Biochemist: The target is a BSD domain-containing protein from Prymnesiophyceae, possibly just one domain of it, and the binder is a nanobody of 121 residues.

Target sequence: MGSEHSVFLPPWEAETEAEKARADDFRAAVKSLSNSTANFLVPHVLSSDPAFTWDWVEHRPFAEAAYQSDERLTKLIPRLVPSRISEEDFWRNYFSHVFAVKRRFEAEAAAPEPSDVAPSCSSAASGAGV

Starting nanobody: QVQLVESGGGLVQAGDSLRLSCAASGLTVGTSVMGWFRQAPGREREFVASISYSGRTIYGTDSVKGRFAISRDNAKNTMYLQMNSLKPEDTAVYYCAARRASPTGTRYEYWGQGTQVTVSS

Modelled complex:
Amino acid sequence: MGSEHSVFLPPWEAETEAEKARADDFRAAVKSLSNSTANFLVPHVLSSDPAFTWDWVEHRPFAEAAYQSDERLTKLIPRLVPSRISEEDFWRNYFSHVFAVKRRFEAEAAAPEPSDVAPSCSSAASGAGV
Amino acid sequence: QVQLVESGGGLVQAGDSLRLSCAASGLTVGTSVMGWFRQAPGREREFVASISYSGRTIYGTDSVKGRFAISRDNAKNTMYLQMNSLKPEDTAVYYCAARRASPTGTRYEYWGQGTQVTVSS
Repeated sequence: MGSEHSVFLPPWEAETEAEKARADDFRAAVKSLSNSTANFLVPHVLSSDPAFTWDWVEHRPFAEAAYQSDERLTKLIPRLVPSRISEEDFWRNYFSHVFAVKRRFEAEAAAPEPSDVAPSCSSAASGAGV
Repeated sequence: QVQLVESGGGLVQAGDSLRLSCAASGLTVGTSVMGWFRQAPGREREFVASISYSGRTIYGTDSVKGRFAISRDNAKNTMYLQMNSLKPEDTAVYYCAARRASPTGTRYEYWGQGTQVTVSS
């Protein structure tokens, strides 16, 4: 669909209020994942968490967006794929580390500052989209 | 500016079928994750089914999976829930919901007003 109206953004684009509140930090954290080959060869421990969902068909548009927007990924993929890891596992491992960054930002936003505001449960009906 | 409008609810008898519709404006059904939820009196809202931008479908329980079918028509920007072999336990307000495509997000952002489905025995 039209390039200027793409729905599928790179994973470093902030989505939640926690991420938007610190959008530059969030972008930097996710983009820094391409600085280490380990983030593509080794899954994050949270990949076993039921909240981490993986479906290559569903993730491919976001992988494509990342690939088109990050020179490090463009240079890294031919070095590792397919010789050291399959393309699907390369991206699965990457997105497991993205998930961990997103989890960290949510946790940091919920942590009590040494402050007068209790951490709140998210209002409302989060639906199970799983 | 996003609006989801459900229709097709009503009063039916056990064993009947109904098809619910969710007409969307302000977002594109074919590039979103669309879902149906329901809430019976005195109970928490529960997930019924979803269809993602890839066409993948998920059902909330085995009972629903065997009787309900979620679908969409991208040209009409509309999602459907075909409900067959209805039971009194399916009586609820049914809500259309939508969320943006996201590799990790699961929170539904947009909700319709709901349509009542009542199944008498």

What does the site look like?

Structural biologist: It combines helices and loops. The target presents aromatic side chains, including F8, F62 and F95, along with the acidic E15, D55 and E58. Numbering runs sequentially along each chain, with no antibody scheme. All structures and outcomes here are computed, not measured.

Biochemist: Each trial is compared with the best so far, which we'll call the working design. What does R99A do in the nanobody's CDR3?

Structural biologist: Predicted binding is weaker. R99 has no persistent contact with the target, yet with alanine there the complex cannot be placed reliably. The arginine may support the shape of CDR3, but the contacts don't explain the loss.

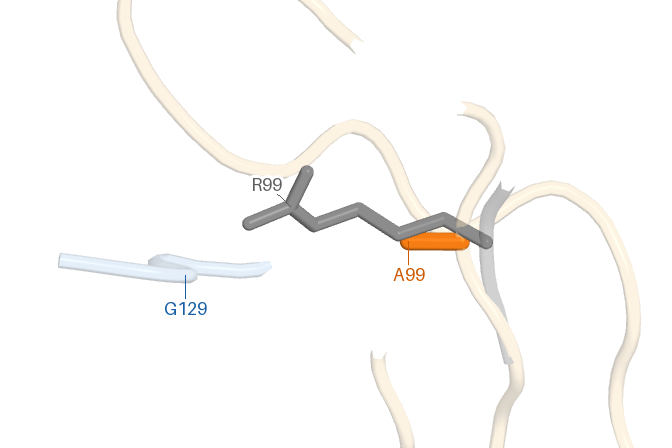
R99A laid onto the earlier design's pose near target G129, with the old side chain gray, the new one orange and target residues blue. Each close-up shows one of several predicted models, with close polar atoms joined by dashes; only those that persist from model to model count as bonds in the text.

Biochemist: What about S102N, further along that loop?

Structural biologist: It ranks worse. The binder's S102 forms a hydrogen bond with target E15. Asparagine can also donate hydrogen bonds, but it reaches further and with different geometry, and the variant has no dependable pose. Polarity alone seems insufficient.

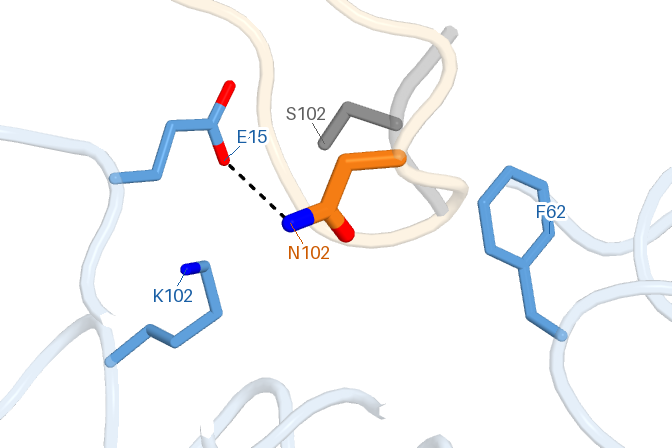
S102N with target E15, F62 and K102.

Biochemist: And S102Y, which keeps a hydroxyl?

Structural biologist: That substitution is predicted to destabilize the complex. The pose is uncertain, so I can't describe new contacts. Tyrosine holds its hydroxyl at the far end of a large ring, probably poorly placed to replace serine's bond to E15.

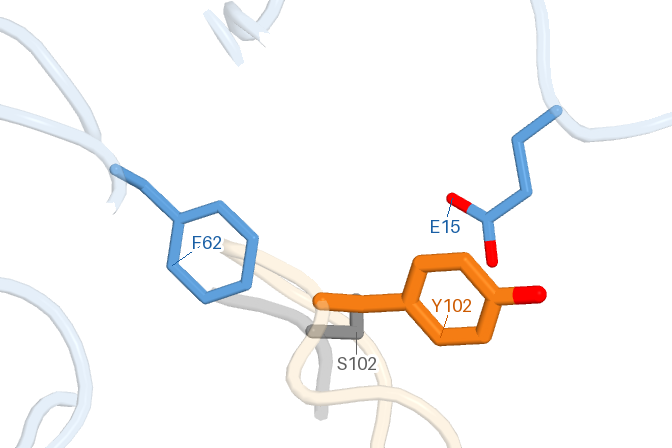
S102Y with target E15 and F62.

Biochemist: How does S102V fare?

Structural biologist: Predicted affinity is lower, and the pose is again unresolved. Valine cannot hydrogen bond to E15 through its side chain. All three replacements are bulkier than serine, so I infer that this position suits a small residue. S102 stays.

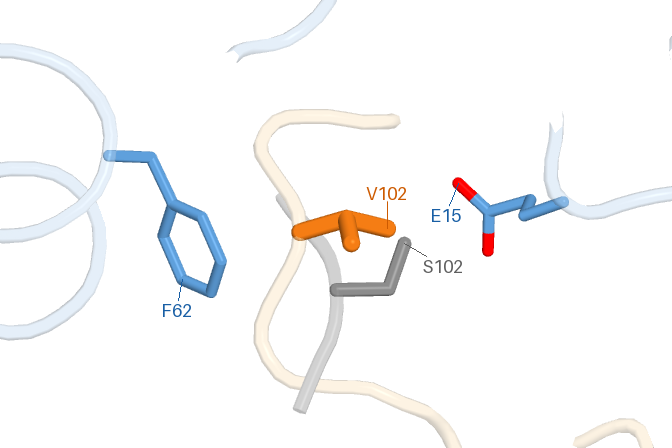
S102V with target E15 and F62.

Biochemist: In CDR2, what happens with Y53S?

Structural biologist: It ranks worse. The binder's Y53 rests against target F8 and E58, and hydrogen bonds to both the backbone and side chain of E58. Serine gives no reliable pose. It retains a hydroxyl but lacks the ring, which suggests that the broad packing surface matters.

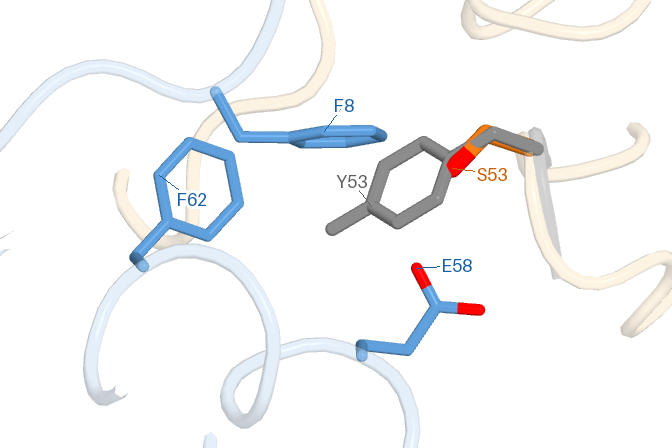
Y53S laid onto the earlier design's pose, with target F8, E58 and F62.

Biochemist: And Y53H?

Structural biologist: Predicted binding is about the same. Histidine keeps the packing on F8 and E58 and the bond to the E58 backbone. It loses the bond to the E58 side chain but touches F62. The pose shifts, bringing binder T31 against F8 and binder R56 against E58. Another aromatic ring can apparently do the job, but with no clear gain the working design keeps tyrosine.

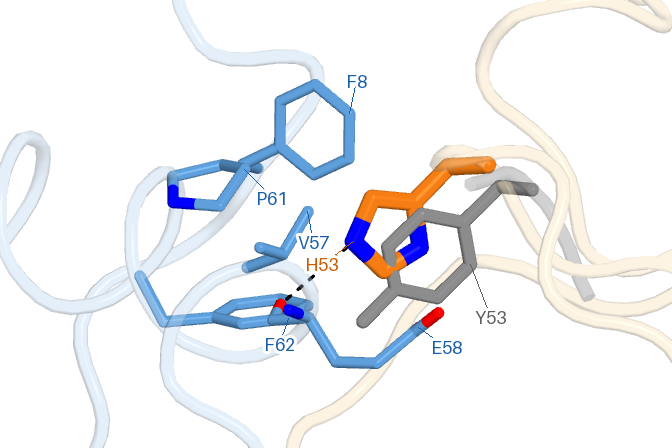
Y53H with target F8, V57, E58, P61 and F62.

Biochemist: What does S50Y do in the same loop?

Structural biologist: It is predicted to destabilize the complex. Binder S50 makes no lasting target contact, and the tyrosine variant cannot be positioned with confidence. A large ring could crowd neighbouring binder residues, although the contacts offer no explanation.

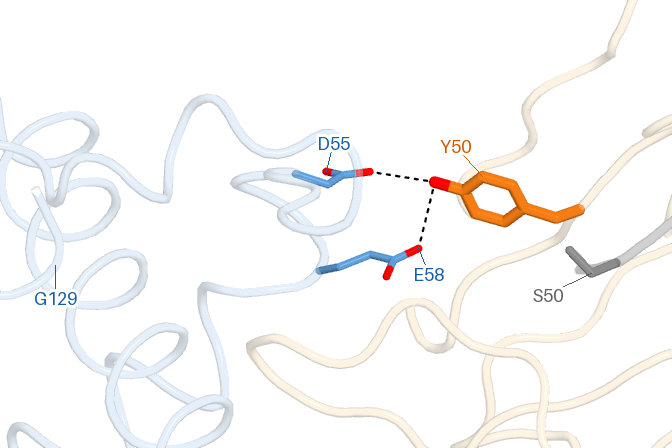
S50Y with target D55, E58 and G129.

Biochemist: How about I58T, also in the binder's CDR2?

Structural biologist: Predicted binding is stronger, and this becomes the working design. Neither isoleucine nor the smaller, more polar threonine holds a consistent contact with the target. The pose does shift, so the benefit may be indirect, but direct contacts don't account for it.

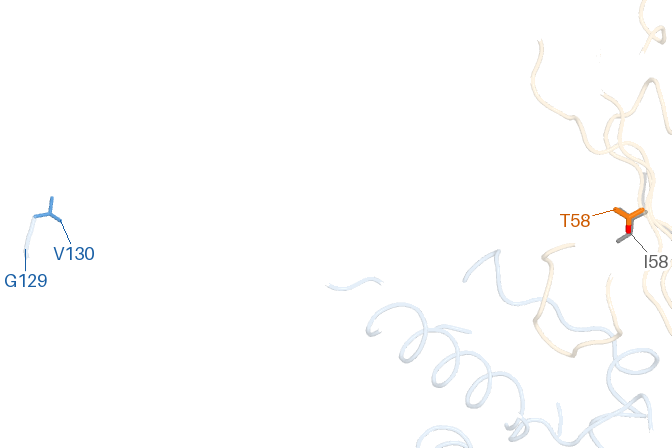
I58T with target G129 and V130.

Biochemist: With T58 in place, what does T104V do in CDR3?

Structural biologist: The variant ranks worse. In the working design, binder T104 lies against target F99 and K102. Valine has nearly the same shape, with a methyl in place of the hydroxyl, yet it yields no trustworthy pose. Some polarity may be useful beside the lysine, though no hydrogen bond from T104 is seen.

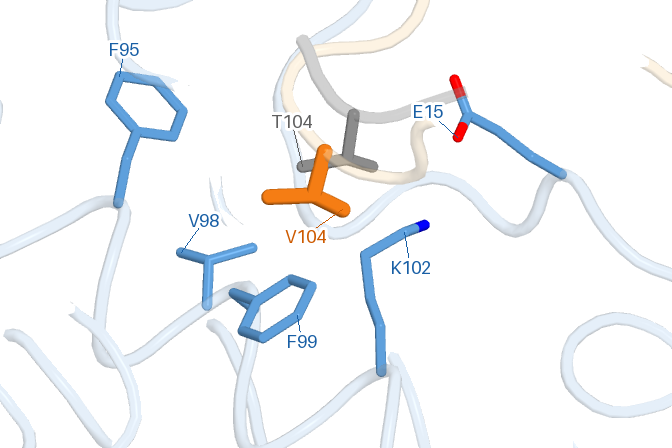
T104V with target E15, F95, V98, F99 and K102.

Biochemist: And its neighbour, with P103G?

Structural biologist: Predicted affinity is far lower. Binder P103 nestles against target F62 and F95, while its backbone hydrogen bonds to H59. With glycine, no convincing pose emerges. Glycine removes the nonpolar surface facing those rings and makes the loop more flexible, and either could contribute.

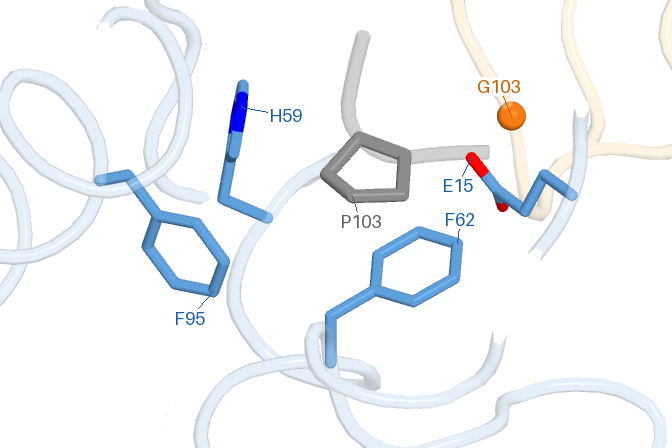
P103G laid onto the earlier design's pose, with target E15, H59, F62 and F95.

Biochemist: What comes of Y53W?

Structural biologist: It is predicted to stabilize the complex, so W53 joins the working design. By this stage tyrosine packs on target F8 and E58 and bonds only to the E58 backbone. Tryptophan preserves all that and reaches F62, while binder P103 gains packing on H59. Histidine also reached F62 without a gain, so I suspect the larger ring system covers this patch more fully.

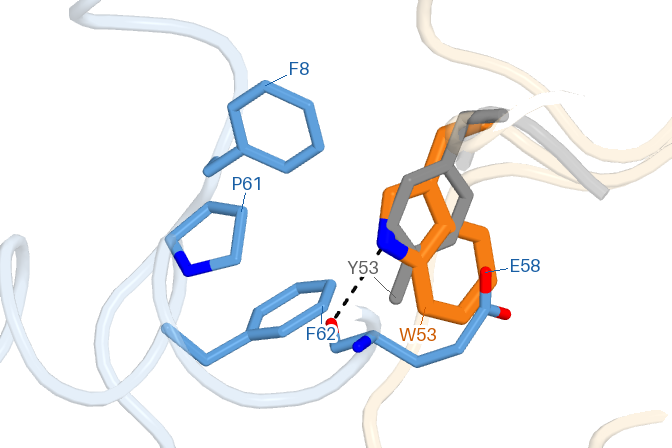
Y53W with target F8, E58, P61 and F62.

Biochemist: What about A101V in CDR3?

Structural biologist: It ranks far worse. Binder A101 sits against target F8, and the valine variant has no well-defined pose. A larger hydrophobic residue might seem a good partner for phenylalanine, but the likely reading is that there is room for a methyl and little more.

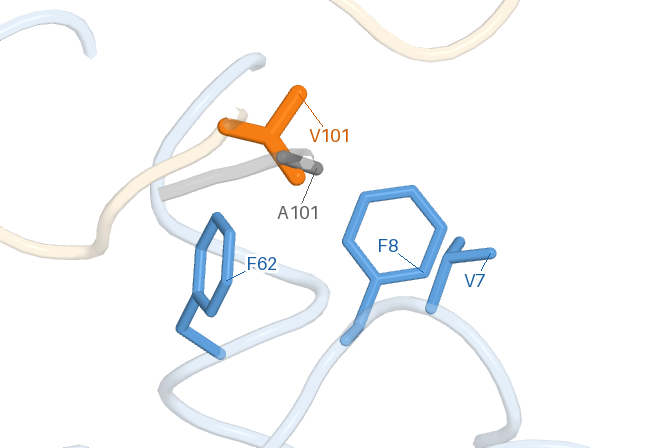
A101V with target V7, F8 and F62.

Biochemist: How does R56N turn out in CDR2?

Structural biologist: Predicted binding is weaker. Binder R56 forms a salt bridge with target D55 and lies along E58. Asparagine only grazes those residues, and the pose moves. Being shorter and neutral, it probably lacks both the reach and the charge that suit this acidic patch.

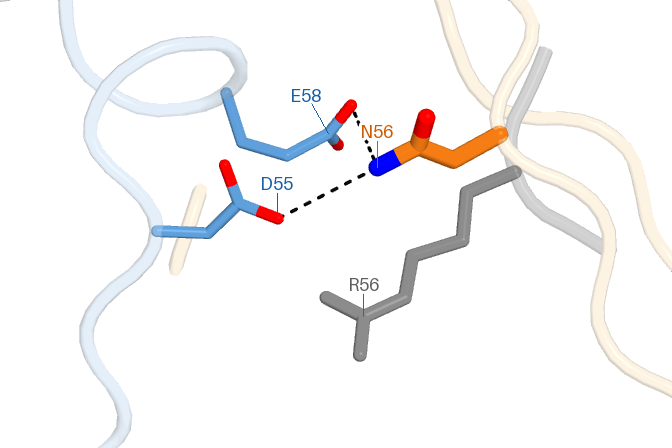
R56N with target D55 and E58.

Biochemist: And T104Y?

Structural biologist: Predicted affinity is higher, and Y104 is carried forward. Threonine at this point packs on target K102, and tyrosine does the same in a shifted pose, so the contacts alone don't explain the gain. A ring can lie along lysine's hydrocarbon stem while retaining a polar tip. That would fit valine's poorer showing, but it remains an inference.

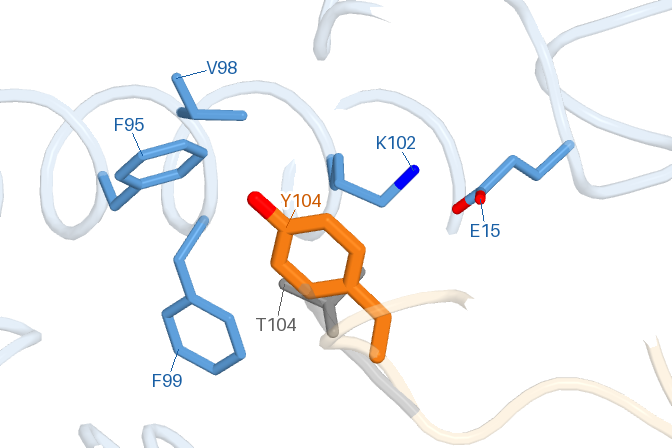
T104Y with target E15, F95, V98, F99 and K102.

Biochemist: What does R100W do in CDR3?

Structural biologist: This one ranks worse. Binder R100 only brushes target L9, and tryptophan finds no stable contact as the pose changes. The substitution gives up a flexible, charged side chain without gaining any packing, though so faint an original contact says little about the cause.

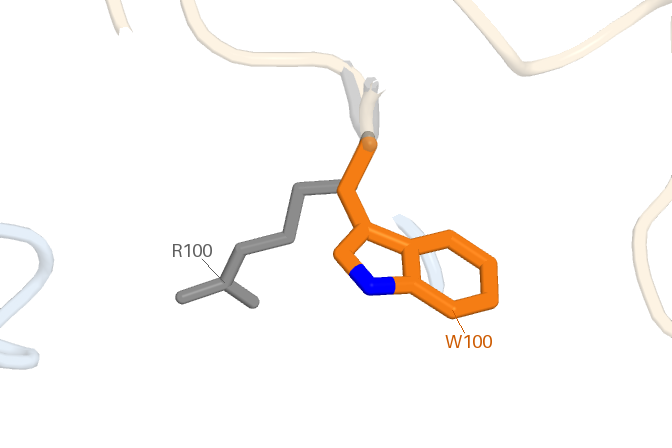
R100W with the old binder laid onto the new pose, and no target residue close enough to be drawn.

Biochemist: What happens when T31R in CDR1, S52K in CDR2 and P103L in CDR3 are made together?

Structural biologist: Together they are predicted to stabilize the complex, and all three enter the working design. T31 packed on target V7 and F8, whereas R31 keeps F8 and hydrogen bonds to the S6 backbone. K52 turns serine's hydrogen bond with target E58 into a salt bridge. P103 was by now packing on H59 and F62, and L103 extends that to F95.

The pose shifts too. Binder V2 meets target H5, the backbone of binder T28 bonds to S6, and binder R100 bonds to the E4 backbone. Meanwhile, the hydrogen bonds from binder S54 to E58 and from binder S102 to E15 disappear. Better charge pairing and wider packing are plausible reasons for the gain, but no substitution can be credited on its own.

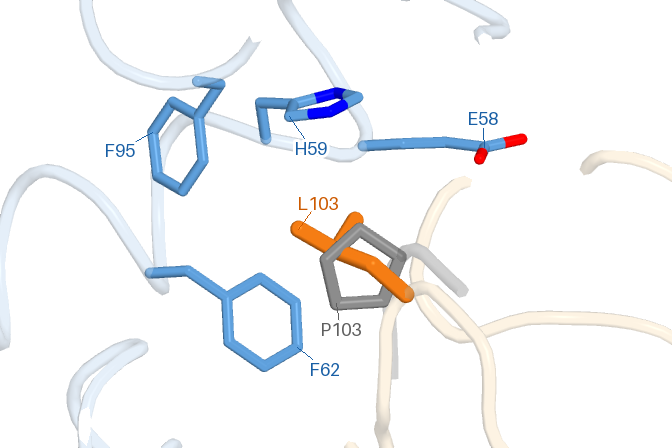
P103L with target E58, H59, F62 and F95.

Biochemist: Which design is the best overall?

Structural biologist: The one just described, carrying T31R, S52K, Y53W, I58T, P103L and T104Y. It ranks far better than the start and its interface is predicted with confidence, although whether it really binds is unknown.

Final nanobody: QVQLVESGGGLVQAGDSLRLSCAASGLTVGRSVMGWFRQAPGREREFVASIKWSGRTTYGTDSVKGRFAISRDNAKNTMYLQMNSLKPEDTAVYYCAARRASLYGTRYEYWGQGTQVTVSS

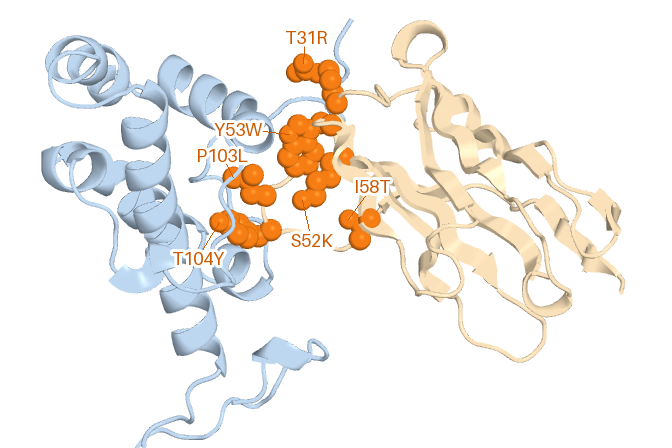
The whole final complex, with the target pale blue, the binder pale orange and side chains that differ from the start shown as orange spheres.

Biochemist: So what does this target want from a binder?

Structural biologist: The predictions favor nonpolar packing on its aromatic residues and positive charge beside its acidic ones. Binder position 53 suits a large aromatic ring against target F8, E58 and F62. Position 103 appears to need a nonpolar side chain against H59, F62 and F95, and tyrosine at 104 ends up on F99 and K102. Binder R56 pairs with D55 and E58, with K52 also engaging E58. Along the target's N-terminal loop, binder R31 and R100 bond to the backbone, helped by contacts from V2, G26, T28 and Y110. The evidence for R31, K52 and L103 applies only to the group.

The predictions also favor keeping binder positions 50, 101 and 102 small, retaining arginine at 56, 99 and 100, and using threonine at 58. They argue against removing the ring at 53, placing valine at 104 and, most strongly, putting glycine at 103 or valine at 101.